# Interface edits in a minibinder against a C_GCAxxG_C_C family redox protein

The starting design is a 94-residue helical minibinder that rests its second and third helices, and the loop between them, against a C_GCAxxG_C_C family redox protein. All structures and effects described here come from computational prediction, assessed at the interface, and none is measured.

Target: MTLQERADLAANLKATGQCNCTQSVLKVFEDVIDISPEELSKLASGFAAGMGCMESTCGALIGAVMTAGMITGGAGTPRYSKEIVAQFNDKCGATICKDLKGINTGKVLCECPDCVRNAVLSLGETLNLK

Starting design: SLARRLRRLHRRVVRILRRNGVDVDNFARAFEKLMRVGEDIAAAKILVVPVEDYIAEFLKDPRKRRAVRALKRLAKRLKEVLRRLKEEERRRNQ

Here is the predicted structure of the unmutated complex.
């Protein structure tokens, strides 16, 4: 599965309500994550809607950073996280849930399925996934 | 092949780090998983970063001077392999 295929599948899982933003990103990398899908879904469940309060980091971005930890084996991961965050911000326009949804501005910067797609792309570009 | 060369460099890095007290098990397993699924570019990239980090850390300890020298040489070779893997991927996508 190519990086673009992963990104589009993750966006679709979110758009159809099958997974939350964090779960959607993790789901399309289950071939490289050594945690059972059931446990991973539970672990990811609390990050939806900016940790339920919209004031916190986008759940899709968190999913990308969690996936980076699994792909790298936990070695040097914050350096990758910094780049993933920067790329996500460039693609989506913000990193905080409420800002992406336009809660205070009235202007949606990036819809949730697109945030998911962009999180997958930012992760893969940072790690040079094919 | 570049994949065989990358695996050999990985084994050398793992050996040096383990000998110097680094717990490499999760890292080594992550590398092998990426190689198994054909993500050789990502596997090379995730190897370069911790090598550079450990070079910086080990430089602070004179007892690890030989390890630093070996890791610097391996980092150079890994970056060359990474560059060649990226070139091969670009040619495939043309």
């Amino acid at each position: 599965m190519t990086l673009q295929e992963r990104a589009d599948l993750a966006a679709n899982l979110k758009a159809t309500g099958q997974c939350n933003c964090t779960q959607s990103v993790l789901k399309v990398f289950e071939d490289v994550i050594d945690i059972s899908p059931e446990e991973l879904s539970k672990l990811a469940s609390g990050f939806a809607a900016g940790m339920g309060c919209m004031e916190s980091t986008c759940g899709a971005l968190i999913g990308a950073v969690m996936t980076a930890g699994m792909i790298t084996g936990g070695a040097g991961t914050p350096r990758y996280s910094k780049e993933i965050v920067a790329q996500f911000n460039d693609k989506c326009g913000a990193t905080i849930c409420k800002d992406l949804k336009g809660i205070n501005t009235g202007k949606v910067l990036c819809e949730c399925p697109d945030c998911v797609r962009n999180a997958v792309l930012s992760l893969g570009e940072t790690l040079n996934l094919k | 092949s570049l994949a065989r060369r990358l695996r050999r460099l990985h084994r050398r890095v793992v050996r040096i780090l383990r000998r110097n007290g680094v717990d490499v098990d999760n890292f080594a397993r992550a590398f092998e998983k990426l190689m198994r699924v054909g993500e050789d570019i990502a596997a090379a990239k995730i190897l370069v970063v911790p090598v550079e980090d450990y070079i910086a850390e080990f430089l602070k300890d004179p007892r690890k001077r030989r390890a630093v020298r070996a890791l610097k040489r391996l980092a150079k070779r890994l970056k060359e392999v990474l560059r060649r893997l990226k070139e091969e991927e670009r040619r495939r996508n043309q």

Target residues are labelled as such, and all others belong to the binder. Helix 2 meets target V32, D34 and I71. Helix 3 reaches target T72, A75, R79, Y80 and T126 to N128. The last residue of the target chain, K130, is surrounded by G38, E39, D40, I41 and, from helix 4, E89 and R92.

Each mutant is made from, and compared with, the parent, meaning the best design so far. Edits are carried forward only where stated.

## E39->F

The E39->F mutant ranks lower than the parent. From the loop, E39 lies against target L129 and K130 and hydrogen-bonds to the latter's backbone. A phenylalanine side chain cannot make that bond, which may be why the mutant has no reliable placement.

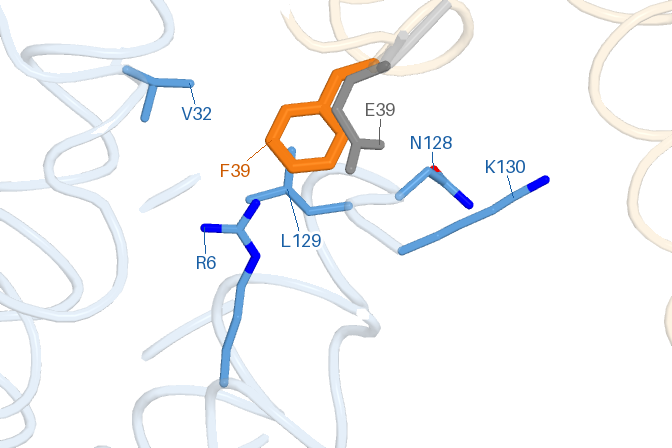
E39->F near target N128, L129 and K130, with the old side chain gray, the new one orange and target residues blue. Here and below, any dashes link polar atoms that lie close in one sampled model; the text goes by what most predictions agree on, which may be fewer bonds.

## E39->L and D53->Q

With E39->L and D53->Q, the design is expected to be a much weaker binder. Leucine lacks the loop glutamate's hydrogen-bonding group, and glutamine lacks the charge that pairs D53, on helix 3, with target R79. The binding mode becomes uncertain, and either loss could be responsible.

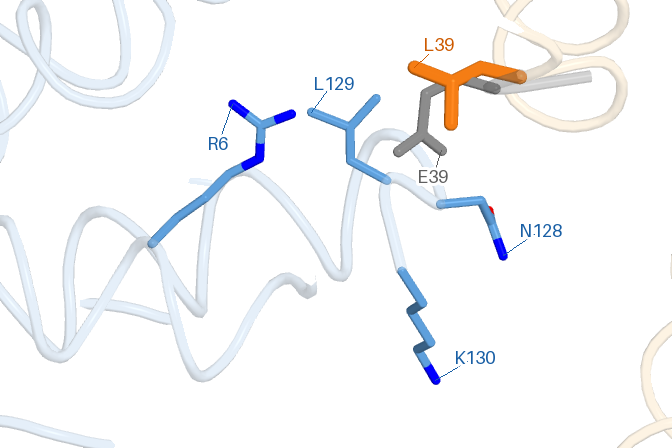
E39->L beside target N128, L129 and K130.

## R29->M and R92->K

Together, R29->M and R92->K leave the ranking about unchanged. R29 on helix 2 forms a salt bridge with target D34, while R92 sits near the like-charged target K130. Neither replacement keeps a consistent contact. The bridge may be dispensable, or its loss may be offset by reduced repulsion.

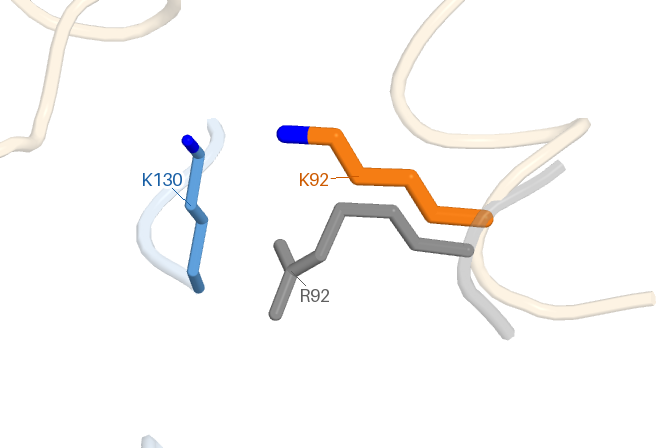
R92->K and target K130.

## F27->Y and K45->Y

The calculation strongly disfavors F27->Y with K45->Y. F27 on helix 2 only grazes target T72, G73 and A75. K45 on helix 3 lies against target Y80 and L127 and hydrogen-bonds to target Y80, T126 and N128. A rigid ring may fit poorly in place of that flexible lysine, but the pose is uncertain and the edits cannot be separated.

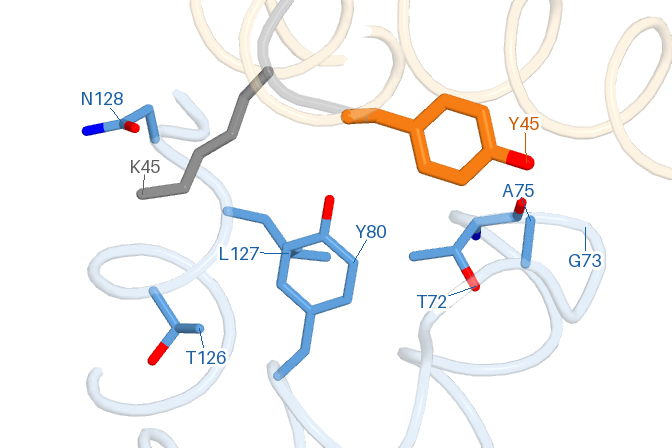
K45->Y laid onto the parent's pose, near target Y80, T126, L127 and N128.

## L34->Q and E89->D

Combining L34->Q and E89->D ranks far lower. Glutamine puts a polar amide where L34 makes a hydrophobic contact with target I71, and aspartate shortens the side chain that forms a salt bridge with target K130. Either could explain why no dependable complex emerges.

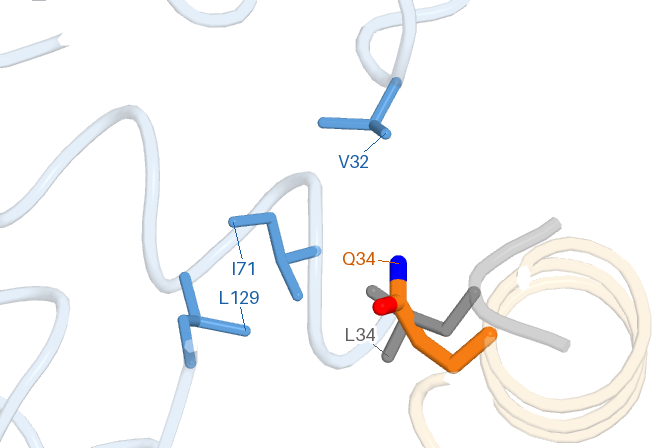
L34->Q with target V32, I71 and L129.

## P50->L and L82->K

The mutant carrying P50->L and L82->K ranks far higher and becomes the parent. On helix 3, P50 rests against target A75, which the leucine only brushes. On helix 4, L82 has no persistent partner, whereas the lysine hydrogen-bonds to target N128. E52 also gains a salt bridge with target R79, while K45 loses its contacts with target Y80 and its bond to the target T126 backbone.

Removing a proline may regularize helix 3, and lysine offers a long-reaching hydrogen-bond donor. Neither edit is tested alone, so the gain belongs to the pair.

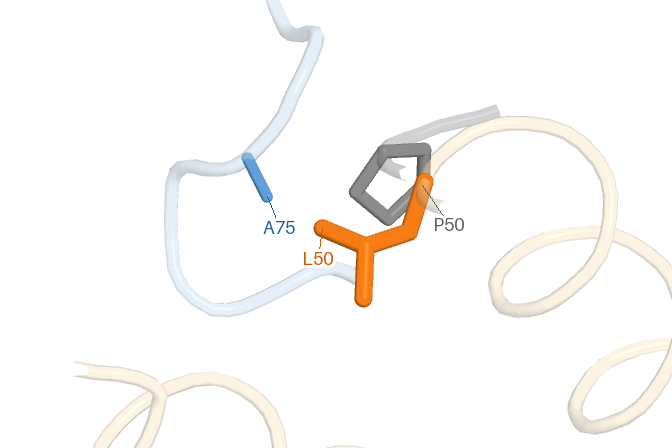
P50->L next to target A75.

## I41->Y

I41->Y is predicted to make a much weaker binder. Early in helix 3, I41 lies against target N128 and K130, and tyrosine retains only the former. K45 regains its bond to target T126, but the salt bridges of D40 and E52 and the hydrogen bond of K82 disappear. The larger ring seems to unsettle the surrounding polar contacts.

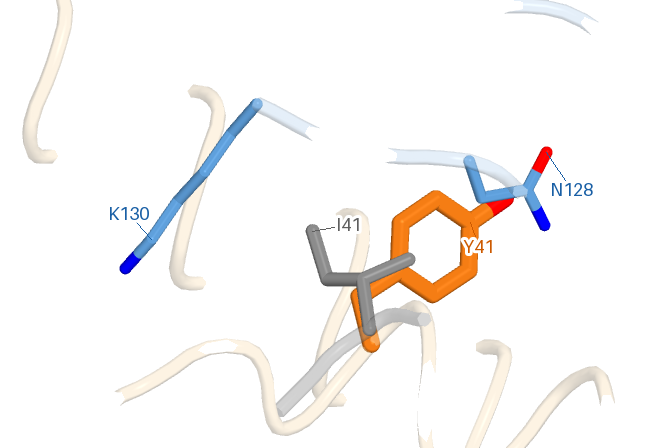
I41->Y beside target N128 and K130.

## A42->E

A42->E is heavily disfavored. A42 on helix 3 lightly touches target L127, N128 and L129. The mutant cannot be placed with confidence, plausibly because a longer, charged side chain lacks room beside this partly hydrophobic stretch.

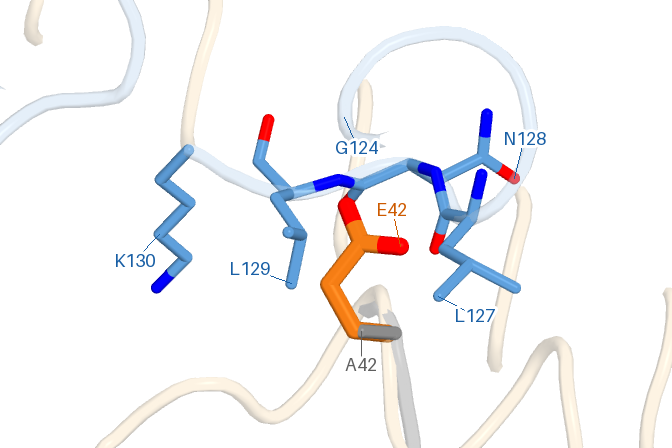
A42->E superimposed on the parent's pose, with target L127, N128 and L129.

## V49->L

V49->L is expected to give a stronger binder, and it is carried forward. On helix 3, V49 lies against target R79 and Y80, whereas L49 makes a backbone hydrogen bond to target R79. F27 and L50 now settle against target A75, and A42 against target L129. Leucine suits a helix better than β-branched valine, and these scattered gains suggest a better-seated binder.

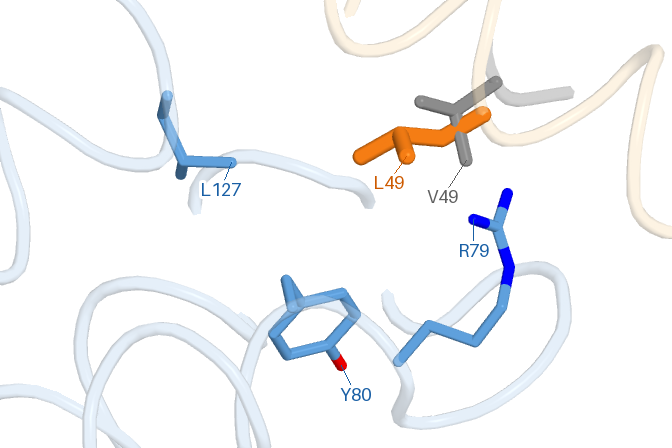
V49->L near target R79, Y80 and L127.

## E39->D

The E39->D mutant ranks far below the parent. Aspartate keeps the charge but is one methylene shorter, and the predicted pose becomes unreliable. Reaching the target K130 backbone while lying against target L129 apparently takes glutamate's length as well as its carboxylate.

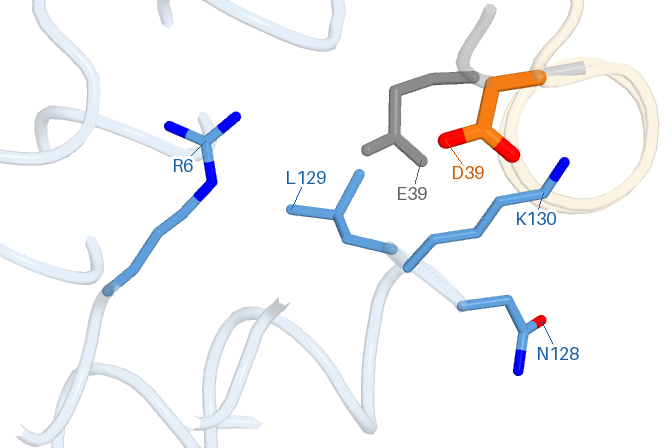
E39->D with target N128, L129 and K130.

## A42->Y

A much weaker binder is predicted for A42->Y. In this parent, the alanine methyl sits against target L129. Tyrosine, like glutamate before it, yields no trustworthy pose, suggesting that space is limited whether the side chain is charged or not.

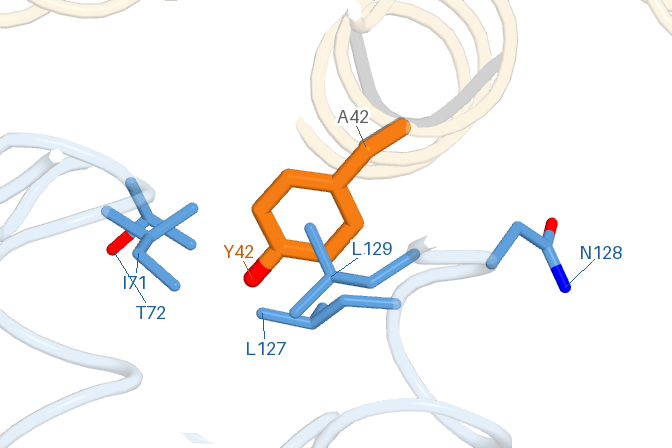
A42->Y overlaid on the parent's pose, among target I71, T72, L127, N128 and L129.

## I41->Q

The calculation disfavors I41->Q. Glutamine merely skims target L127 and N128, giving up isoleucine's close contact with target N128 and K130. As with tyrosine, the D40 salt bridge and K82 hydrogen bond are lost. A compact hydrophobic side chain here probably positions the target's tail for those partners.

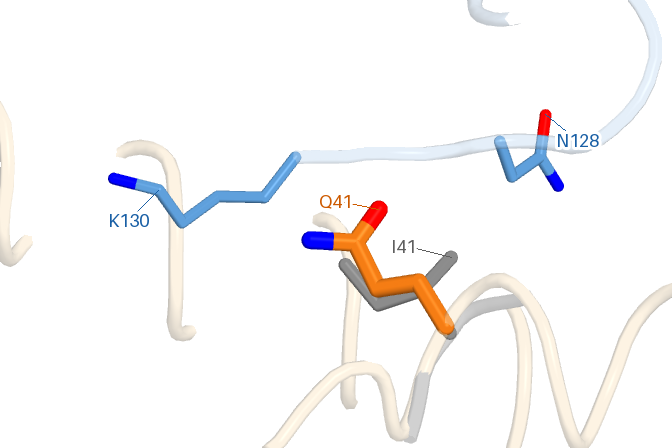
I41->Q beside target N128 and K130.

## L50->M

L50->M ranks much lower. Leucine and methionine both rest against target A75, so the contacts do not explain the difference.

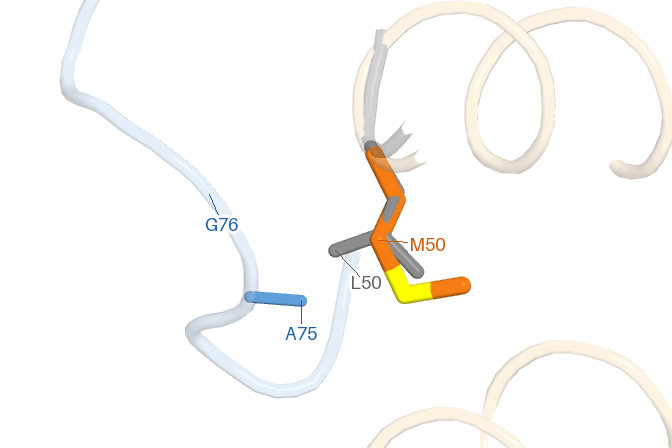
L50->M with target A75 and G76.

## A30->E and K33->R

The pair A30->E and K33->R is strongly disfavored. On helix 2, A30 sits just within reach of target M70 to G73, while K33 leans on target V32 and forms a salt bridge with target D34. Arginine preserves the charge, so crowding by glutamate is a plausible cause, but the uncertain pose leaves both edits suspect.

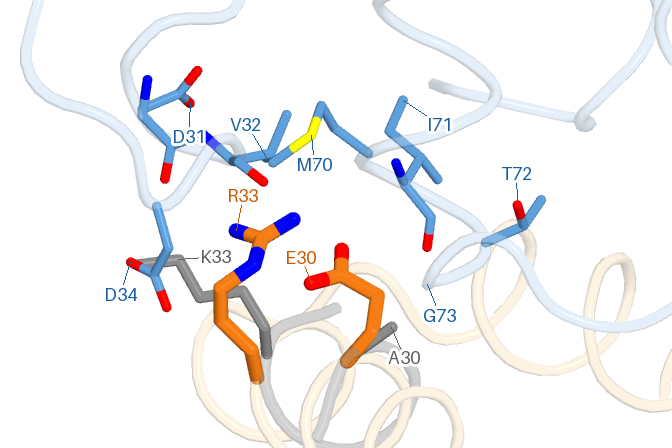
A30->E and K33->R laid onto the parent's pose, near target V32, D34 and M70 to G73.

## L34->F and D53->L

With L34->F and D53->L, the expected binding is far weaker. Phenylalanine brings more bulk to the contact with target I71. D53 by now lies against target G76 and T77, hydrogen-bonds to the backbone and side chain of target T77, and pairs with target R79. Leucine's side chain can supply none of that polar chemistry. No convincing pose results, and neither edit can be singled out.

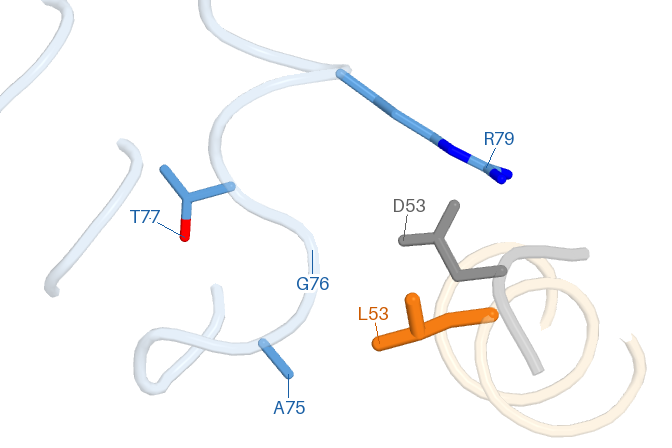
D53->L near target G76, T77 and R79.

## K33->H and A42->V

K33->H plus A42->V ranks far lower. Histidine is shorter than lysine and mostly neutral, making it a poor partner for target D34. Valine adds branching beside target L129. The doubtful pose is consistent with crowding at position 42, although the histidine could also account for it.

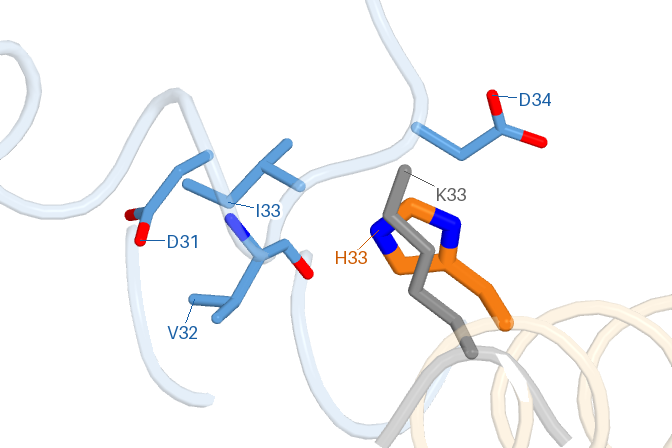
K33->H beside target V32 and D34.

## F27->W and E89->I

The calculation strongly disfavors the F27->W and E89->I mutant. Position 27 trades its contact with target A75 for contact and a hydrogen bond with target G73, whose backbone N26 also bonds. Isoleucine still touches target K130 but cannot form the salt bridge. D53 exchanges its hydrogen bonds with target T77 for one to the target G76 backbone. The new bonds apparently fail to offset the losses.

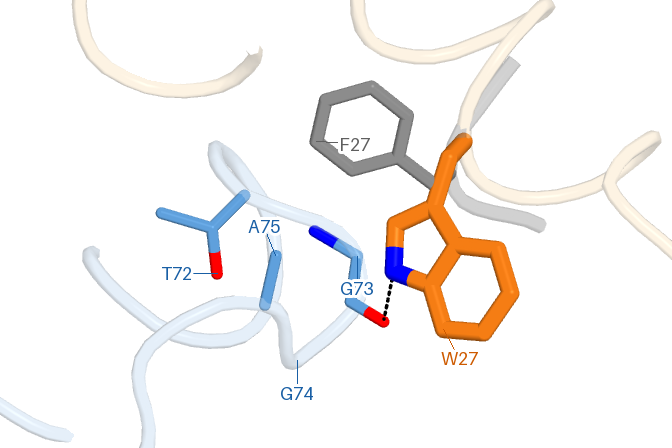
F27->W with target T72, G73, G74 and A75.

## L34->I and D53->W

L34->I with D53->W is expected to be a far weaker binder. Isoleucine only grazes target I71, V32 and L129. Tryptophan stays against target G76 and T77 but loses aspartate's hydrogen bonds and salt bridge. V37 gains contact with target V32, while L49 loses its bond to target R79. Both looser hydrophobic contact and lost polar pairing may contribute.

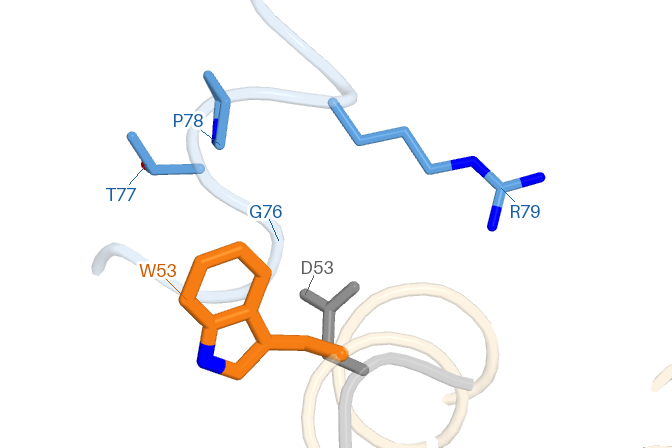
D53->W near target G76, T77, P78 and R79.

## E39->W and E52->Y

The E39->W and E52->Y mutant ranks much lower. Aromatic rings replace the carboxylates that engage the target K130 backbone and target R79, and the complex is no longer confidently predicted. This agrees with the other replacements of E39, but leaves the role of E52 unresolved.

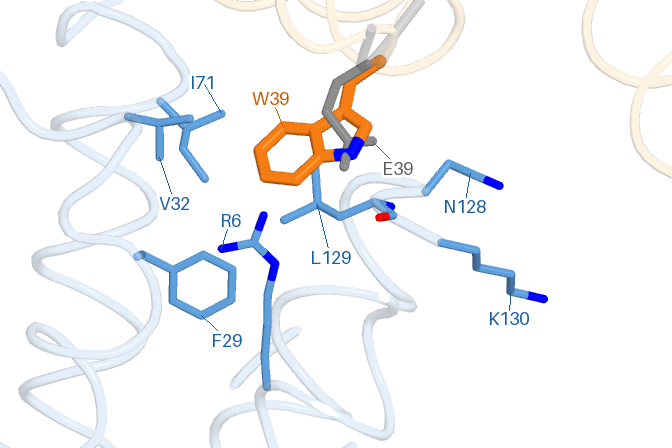
E39->W among target V32, I71, N128, L129 and K130.

## The final design

The best design carries P50->L, L82->K and V49->L. It ranks far higher than the starting design, and its interface is predicted with confidence.

Final design: SLARRLRRLHRRVVRILRRNGVDVDNFARAFEKLMRVGEDIAAAKILVLLVEDYIAEFLKDPRKRRAVRALKRLAKRLKEVKRRLKEEERRRNQ

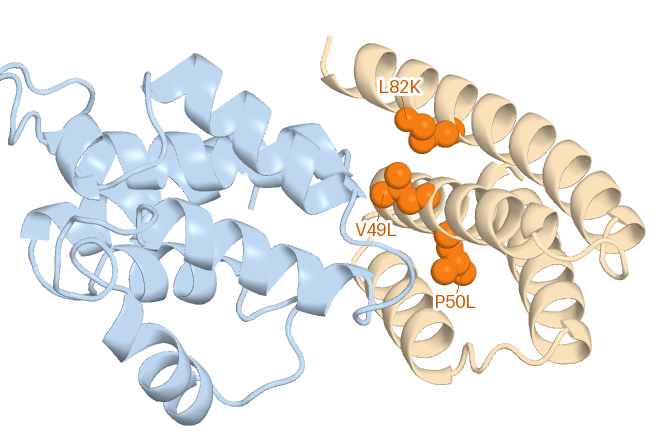
The whole final complex, with the target pale blue, the binder pale orange and side chains that differ from the start as orange spheres.

## What this target wants from a binder

Around the target's tail, N128 to K130, the predictions favor glutamate at 39, a compact hydrophobic isoleucine at 41 and a small alanine at 42. These positions have the clearest evidence from single edits. In the best design, D40 and E89 pair with target K130, K45 lies along target L127 and N128, and K82 hydrogen-bonds to target N128.

Along target A75 to R79, the predictions favor leucine over valine at 49 and over methionine at 50, with acidic E52 and D53 facing target R79. On helix 2, they favor keeping L34 against target I71 and K33 beside target D34. Support for positions 33, 34, 45, 52, 53, 82 and 89 comes only from paired edits and is less certain.

The changes to avoid, by these predictions, are shortening E39 or removing its carboxylate, enlarging A42, putting aromatic or polar side chains at 41, and stripping the acidic partners from target R79 and K130.